The target was a hydrogenase maturation protease from Negativicutes. Its binding site combined two helical stretches with neighbouring loops.

Target sequence: MSVIDPVSAPEITVLGVGNIVLRDEGFGVRVVEALQEKYEWPENVQLLDGGTLGMELLRFVSGTKKLLVIDAVAGDTPGKVYRFSGDGVSNHFNEKLSAHEIGIQDVLTVFKFGGHEMPETVVIGAVPENLDAGMELSDTLAARVPELCDMAVKELSDWGVKPQPRK

The starting binder was a three-helix protein of 70 residues: SKEDEELKKIIDAFLAAPTDKEAGVALILIAEQVKKYGKEAGVSQKAIDILHNKLMTQGRALLKAWEAAQ

Predicted structure:
Amino acid sequence: MSVIDPVSAPEITVLGVGNIVLRDEGFGVRVVEALQEKYEWPENVQLLDGGTLGMELLRFVSGTKKLLVIDAVAGDTPGKVYRFSGDGVSNHFNEKLSAHEIGIQDVLTVFKFGGHEMPETVVIGAVPENLDAGMELSDTLAARVPELCDMAVKELSDWGVKPQPRK
Amino acid sequence: SKEDEELKKIIDAFLAAPTDKEAGVALILIAEQVKKYGKEAGVSQKAIDILHNKLMTQGRALLKAWEAAQ
């Protein structure tokens, strides 16, 4: 019996980033968890919790053509929602540079140095209210989770994806 | 360029690495290539240093994990 599946890596990636033990910093991961709970996704789409992967992200993203990143974003107004594309994505990553943790920006930079094709990338997110130690989102960001799920579904719809709601 | 091709091969080696030993070695080699050629790619020295340090740290951690498992 052949156990070899010829399916290559999914071409569409939804990546939640952030640290879930620092409350709102885990917002992106929480949105991805909600998307996994609310919808069934086709096989050409992968949803990833990027908070635990480090440079293993390189393995998961290497075949990606379209990348949606969900993250806590910089801003003055807690809970305000943003969407970045094009040059705005680079600006977001530069404002979020970490000295200690490998993140998706580092992976994309390594791809760029290696001359790999860069995925089309969109970032969506909300401004954090509370970054203290703890597992819970603030009430403000918890209230934004359904909105960001809807935004993510809309972005993927523009990419030809039609996930089915779970019962 | 020839530098891009060399780095691509090392990245491919990381992607295909069967153990933490090979993965760790590949990350260290990627870190050295970033340090050596990053300015030619238009990346600031500060960003090069940060990325280099992060890759070295993870590469060394994989080697340590592999050694501990022996």
């Amino acid at each position: 019996m052949s156990v070899i599946d010829p399916v290559s890596a999914p071409e569409i990636t939804v990546l939640g980033v952030g640290n879930i033990v620092l409350r709102d910093e885990g917002f992106g991961v929480r949105v991805v968890e909600a998307l996994q709970e609310k919808y069934e996704w086709p096989e050409n789409v992968q949803l990833l919790d990027g908070g635990t992967l480090g440079m293993e992200l390189l393995r998961f993203v290497s075949g990606t053509k379209k990348l949606l990143v969900i993250d806590a974003v910089a801003g003055d107004t807690p809970g305000k929602v943003y969407r970045f594309s094009g040059d705005g994505v680079s600006n977001h990553f530069n404002e979020k540079l970490s000295a200690h943790e490998i993140g998706i920006q580092d992976v994309l930079t390594v791809f760029k140095f290696g001359g790999h094709e860069m995925p089309e990338t969109v970032v969506i997110g909300a401004v954090p209210e509370n970054l203290d130690a703890g597992m819970e989102l603030s009430d403000t960001l918890a209230a934004r989770v359904p909105e960001l799920c809807d935004m993510a579904v809309k972005e993927l719809s523009d990419w030809g994806v039609k996930p089915q709601p779970r019962k | 360029s020839k530098e891009d091709e060399e780095l691509k091969k090392i990245i491919d080696a990381f992607l295909a690495a069967p153990t933490d030993k090979e993965a760790g070695v590949a990350l260290i080699l990627i870190a050295e290539q970033v340090k050596k050629y990053g300015k030619e790619a238009g990346v600031s020295q500060k960003a090069i240093d940060i990325l280099h340090n992060k890759l070295m740290t993870q590469g060394r951690a994989l080697l340590k994990a592999w050694e501990a498992a022996q």

On the target, the helical stretches ran from Met55 to Ser62 and from Asp106 to Gly114, while the loops supplied Leu97 to Ile102, Gly115 and His116. All substitutions below were made in the binder. The structures and binding effects were computed rather than measured, so experiments might show something different.

Modelling L15I suggested binding about equal to that of the starting design. In the binder's first helix, Leu15 had rested against target Leu58, Arg59 and Ser62. Isoleucine, equally hydrophobic but branched nearer the backbone, gave up Ser62 at no evident cost. The starting design was retained.

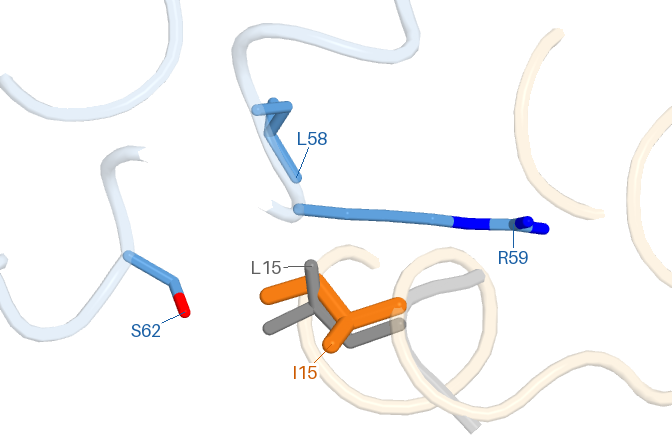
L15I is shown with the old side chain in gray, the new one in orange, and target Leu58, Arg59 and Ser62 in blue. Dashes in these pictures mark polar contacts in a single prediction; only those that persist from model to model count as bonds in the text.

The next design combined L7N, A17Q and L55I, and predicted affinity was neither clearly raised nor lowered. Binder Asn7 exchanged leucine's contact with target Gly114 for a hydrogen bond to the target Phe113 backbone. Loop position 17 still only grazed target Arg59, and Ile55, in the binder's third helix, preserved the packing against target Met55. The set was not kept.

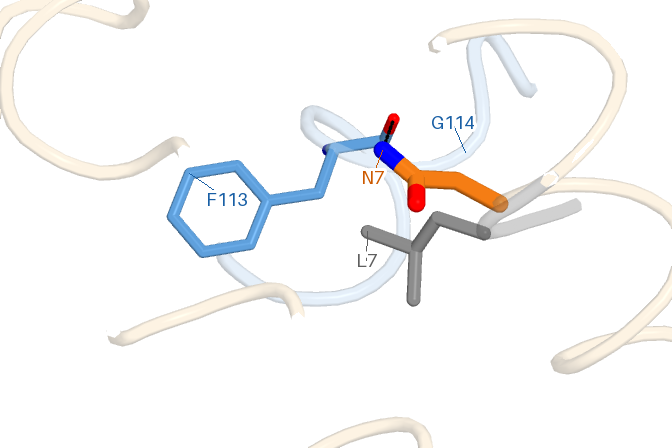
L7N is shown beside target Phe113 and Gly114.

The D4L variant brought no predicted gain or loss and was set aside. Asp4, near the start of the binder's first helix, had only brushed target Phe113 and Gly114, and leucine likewise scarcely reached Phe113.

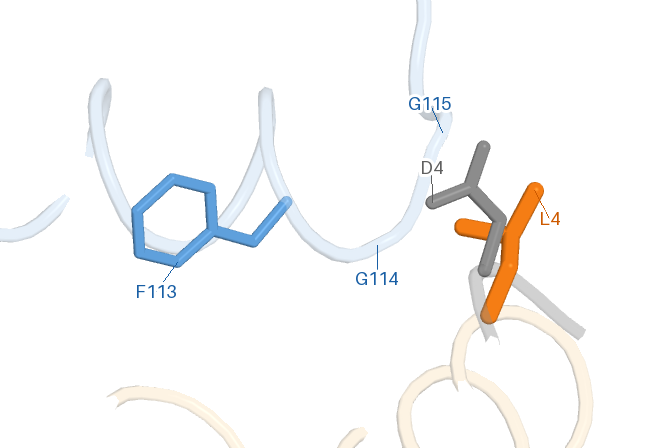
D4L is shown with target Phe113, Gly114 and Gly115.

When K8H was assessed, it was predicted to bind more strongly, and it became the best design so far. Lys8, in the binder's first helix, had lain against target His116. Histidine kept that contact and added a hydrogen bond to the target Gly114 backbone, perhaps because its compact ring positioned a donor better than flexible lysine did. Elsewhere, binder Ala17 gained a backbone hydrogen bond to target Arg59.

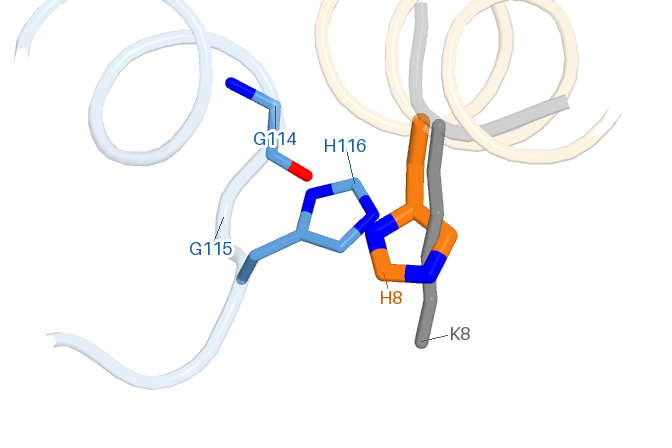
K8H is shown near target Gly114, Gly115 and His116.

With D4Q added, the binder gained greatly in predicted affinity. Where aspartate had hardly made contact, Gln4 hydrogen-bonded to the target Phe113 backbone and packed against target Gly114. Binder Tyr37 also met target Phe113. The end of a helix exposes backbone carbonyls, which plausibly suited an amide donor better than aspartate or leucine. Gln4 was carried forward with His8.

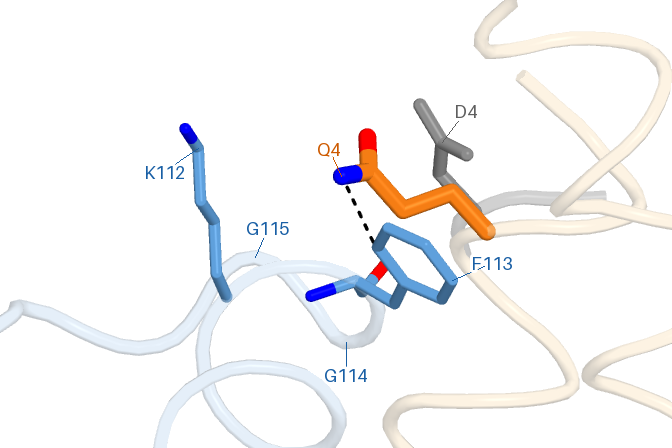
D4Q is shown alongside target Lys112 to Gly115.

Modelling Q4M, L27F and V34S together suggested much poorer binding than the best design so far. Binder Met4 touched target Gly114 and Gly115 but could not donate glutamine's hydrogen bond. In the binder's second helix, the larger Phe27 still met target Met55 and the smaller Ser34 still met target Phe113. Binder Gln58 also lost its bond to the target Met55 backbone. The set was rejected, with no single substitution identifiable as the cause.

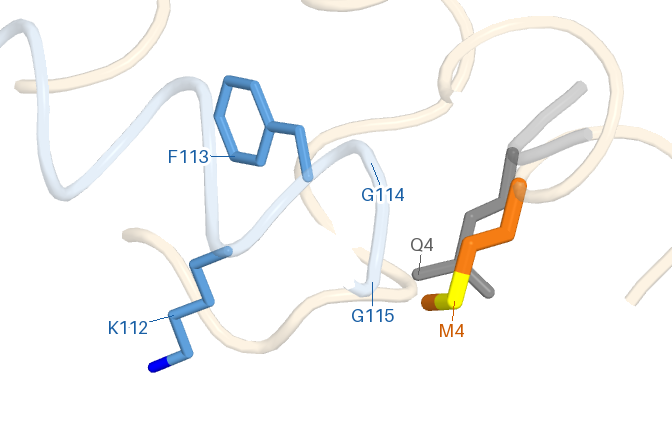
Q4M is shown with target Lys112 to Gly115.

For L62Y, computed affinity stayed about level with the best design so far. Leu62, in the binder's third helix, had no steady partner, whereas tyrosine reached target Met55 and hydrogen-bonded to target Glu56. Losses elsewhere may have offset this, since binder Tyr37 left target Phe113 and binder Gln58 lost its bond to the target Met55 backbone. The design was not adopted.

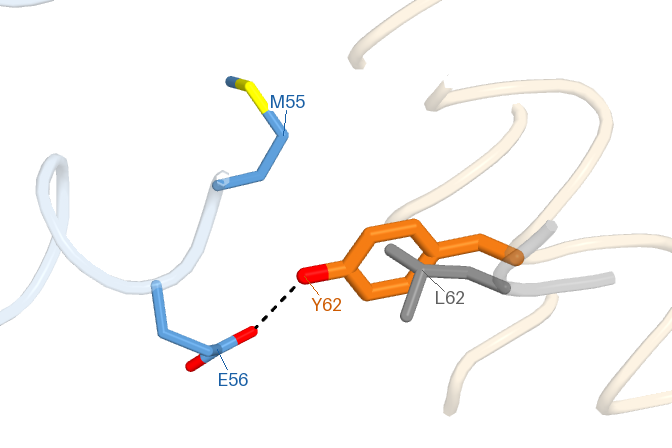
L62Y is shown beside target Met55 and Glu56.

The Q4W variant was predicted to bind far worse and was dropped. Tryptophan lay against target Phe113 without reproducing glutamine's backbone bond or its contact with target Gly114, and binder Tyr37 lost its packing. A large ring was apparently a poor replacement for a slender amide here.

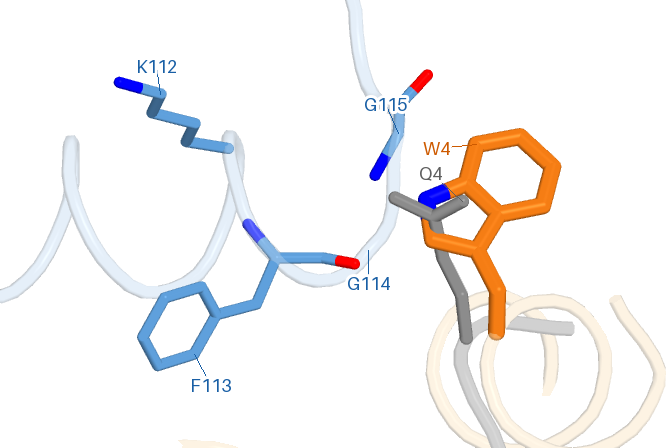
Q4W is shown near target Lys112 to Gly115.

On assessment, K54R was expected to bind less strongly than the best design so far. Lys54, in the binder's third helix, had formed a salt bridge with target Asp106, bonded to the backbones of target Ser98 and Glu101, and lain along the loop from Ala99 to Ile102. Arginine kept the salt bridge and the Ser98 bond but lost the Glu101 bond and much of the packing. Positive charge alone thus seemed insufficient, and lysine stayed.

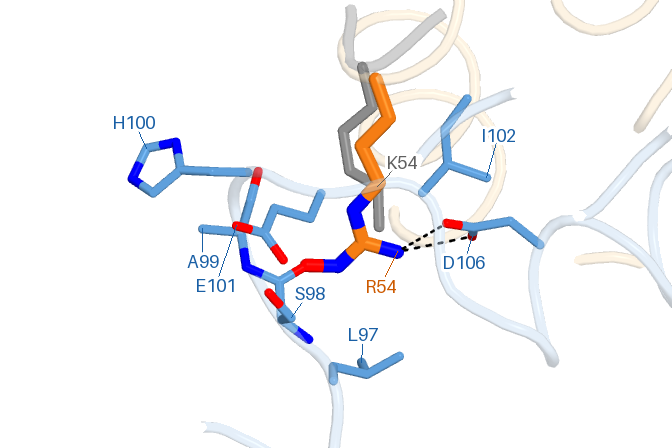
K54R is shown with target Leu97 to Ile102 and Asp106.

The K54M variant also lost predicted affinity. Methionine packed against target Met55, Ile102 and Asp106, but without an ammonium group it made neither the salt bridge nor the backbone bonds. Nonpolar contact apparently could not replace them, and lysine was again retained.

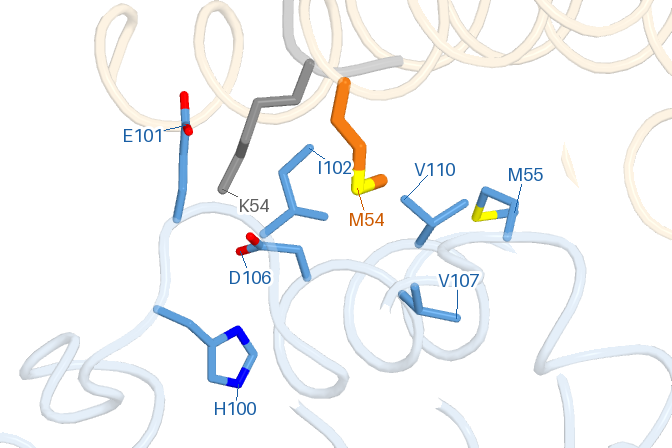
K54M is shown among target residues including Met55, Ile102 and Asp106.

Modelling L55A suggested much poorer binding. In the best design so far, binder Leu55 packed against target Met55 and Val110, whereas alanine reached neither and only grazed target Ile102. Shortening the side chain probably left a hydrophobic space unfilled, which agreed with the tolerance of isoleucine in an earlier combination. Leucine stayed.

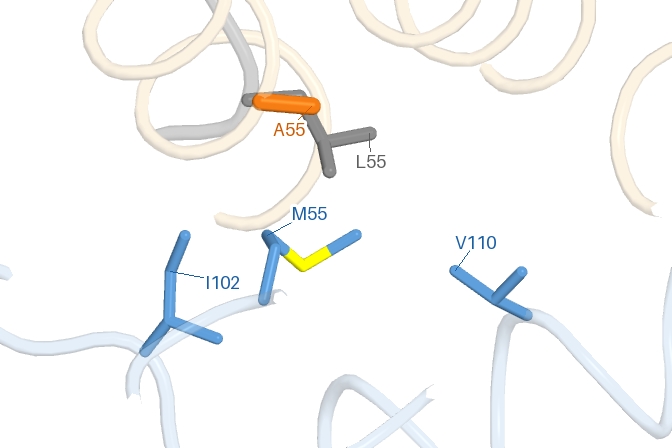
L55A is shown with target Met55, Ile102 and Val110.

Another design combined Q4T, H8N and L27Y, and its predicted affinity was sharply lowered. Binder Thr4 touched target Gly114 but lacked the bond to the target Phe113 backbone. Binder Asn8 still bonded to the target Gly114 backbone and now also to target His116, while binder Ile11 and Asp12 lost their contacts with that histidine. Binder Tyr27 remained against target Met55. These effects could not be separated, and all three substitutions were discarded.

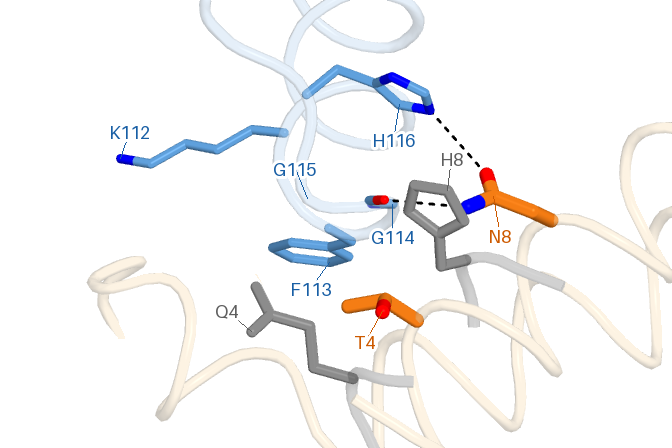
H8N and Q4T are shown beside target Lys112 to His116.

The variant carrying L7S, L15I and L62Y was predicted to bind better and became the best design so far. Binder Ser7 kept contact with target Phe113 but not Gly114, and binder Ile15 kept target Leu58 and Ser62 but not Arg59. Binder Tyr62 again packed against target Met55 and bonded to target Glu56. Elsewhere, binder Gln33 gained contact with target Phe113 as binder Val43 lost it, and binder Gln4 and Gln58 lost their bonds to the target backbone. L15I and L62Y had each been neutral alone, and L7S was never tried singly, so the gain belonged to the combination. The contacts did not clearly explain it.

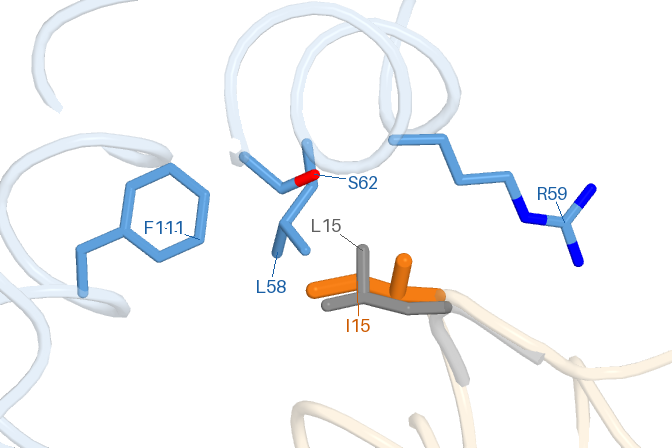
L15I is shown with target Leu58, Arg59, Ser62 and Phe111.

Assessed on this new background, Q4Y was predicted to bind less strongly and was not kept. Binder Gln4 had lain against target Gly114 and Gly115, whereas tyrosine met target Phe113 instead. Glutamine was therefore preferred even without its modelled hydrogen bond, suggesting that its fit beside the glycines also mattered.

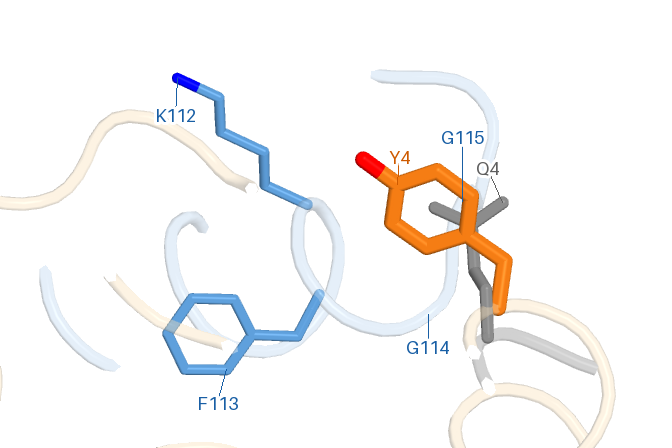
Q4Y is shown alongside target Lys112 to Gly115.

The Q58E variant roughly kept its predicted affinity. In the binder's third helix, glutamate packed against target Met55 and Ile102 just as glutamine had, so their shared shape seemed to matter more than the added charge. With nothing gained, glutamine was retained.

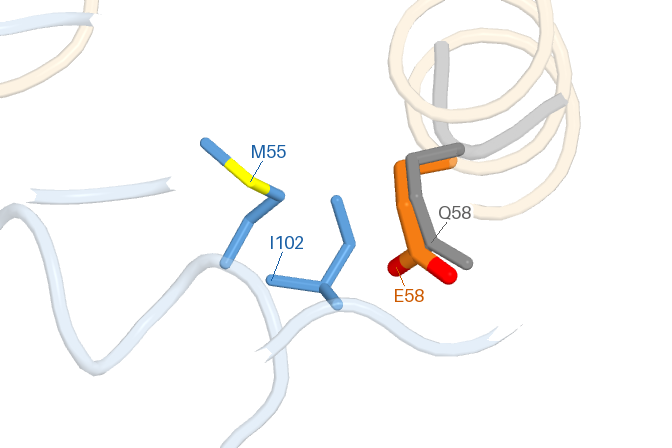
Q58E is shown beside target Met55 and Ile102.

Modelling Q4E, S7K and L55R together suggested much poorer binding, and the design was rejected. The binder could not be placed reliably on the target, so no new contacts could be described. All three substitutions introduced charge, where the earlier side chains had met target Gly114 and Gly115, Phe113, and Met55, respectively. Burying arginine in place of leucine may have been costly, but its share was unknown.

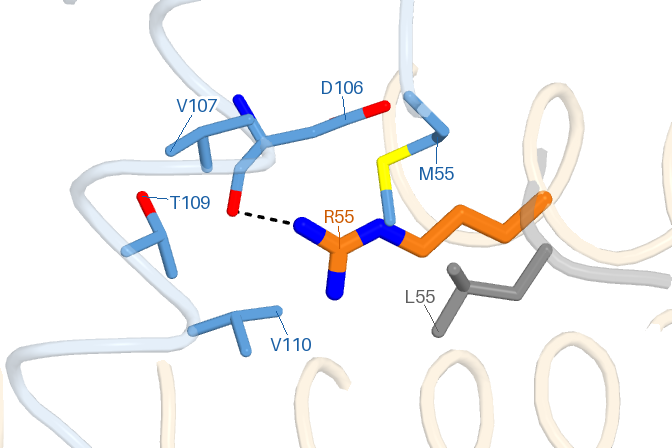
L55R is shown with target residues including Met55, Asp106 and Val110.

With H8S, D12T and K54M, computed affinity fell far below that of the best design so far. Binder Ser8 bonded to target His116 in place of the Gly114 backbone. One turn along the binder helix, Thr12 hardly reached target His116, to which aspartate had hydrogen-bonded. Binder Met54 again lacked lysine's salt bridge and backbone bonds. K54M had been unfavorable alone and probably contributed, but the other two were not isolated. None was kept.

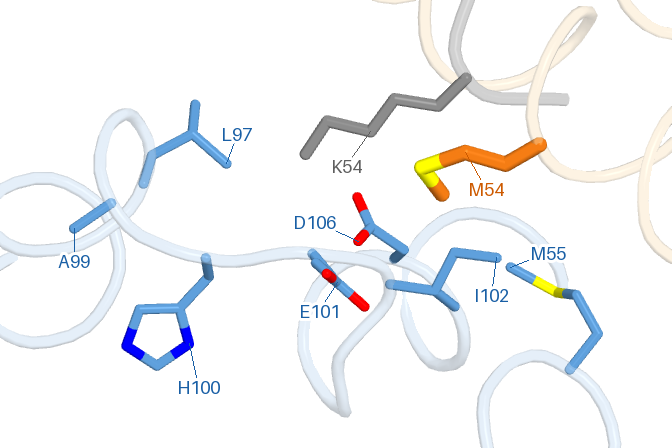
K54M is shown near target residues including Ala99 to Ile102 and Asp106.

The H8K variant, which restored the starting residue, was predicted to bind worse and was dropped. Lysine touched target Gly114 and His116 without histidine's backbone bond, and binder Gln4 lost contact with target Gly114 and Gly115. Histidine was thus favored over lysine on two backgrounds, possibly in part because it helped seat its neighbour.

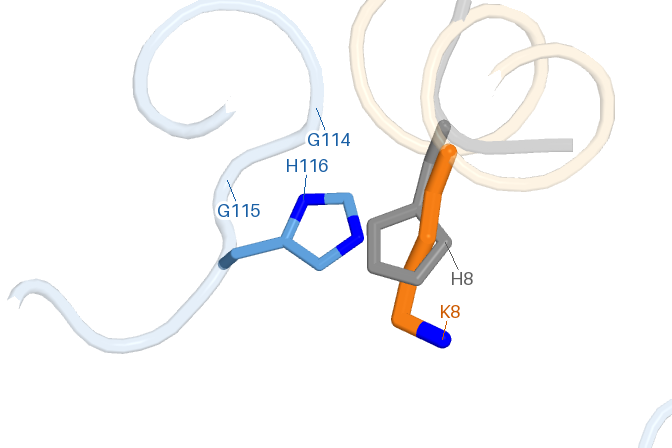
H8K is shown with target Gly114, Gly115 and His116.

When D12N, I15E and Y62F were assessed together, the variant was predicted to bind far less strongly and was rejected. Binder Asn12 lost the bond to target His116. Binder Glu15 bonded to target Ser62 but brought a charge against the hydrophobic target Leu58. Binder Phe62, lacking a hydroxyl, could not bond to target Glu56 and also left target Met55. Any of these changes could have contributed.

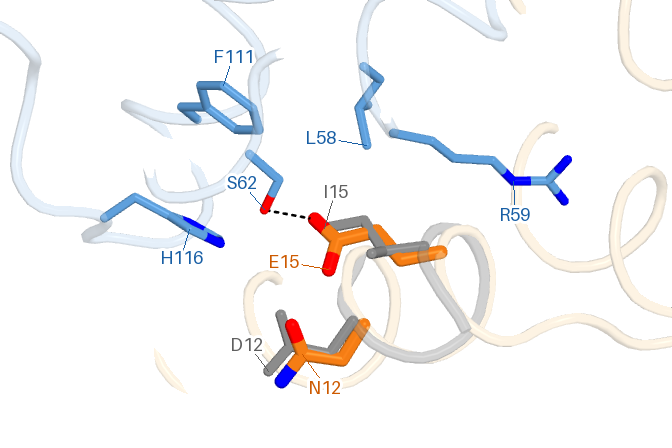
I15E and D12N are shown with target Leu58, Arg59, Ser62, Phe111 and His116.

The best design overall carried D4Q, L7S, K8H, L15I and L62Y, and was predicted to bind far better than the starting design.

Its sequence was: SKEQEESHKIIDAFIAAPTDKEAGVALILIAEQVKKYGKEAGVSQKAIDILHNKLMTQGRAYLKAWEAAQ

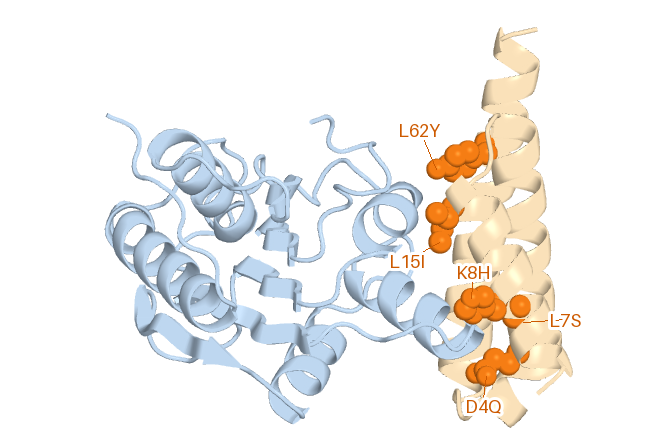
The whole final complex is shown with the target in pale blue, the binder in pale orange, and the side chains that differ from the start as orange spheres.

Taken together, the predictions favored a hydrophobic centre bordered by well-fitted polar side chains. Binder position 55 called for a leucine-sized nonpolar residue against target Met55. Binder Ile11, Phe14, Ile15, Leu27 and Leu51 covered the surface around target Met55, Leu58 and Val110, and the second helix packed against target Phe113, although most of these contacts were not tested individually.

At the borders, the clearest preferences were for binder Gln4 and His8 beside the target helix end at Gly114, and for binder Lys54 between target Asp106 and the backbones of target Ser98 and Glu101. Support for binder Ser7, Asp12 and Tyr62 came only from combinations, while binder position 15 accepted leucine or isoleucine and position 58 glutamine or glutamate. The predictions argued against large aromatic rings at binder position 4, lysine at 8, arginine or methionine at 54, and alanine at 55, and less certainly against charged side chains at 15 and 55.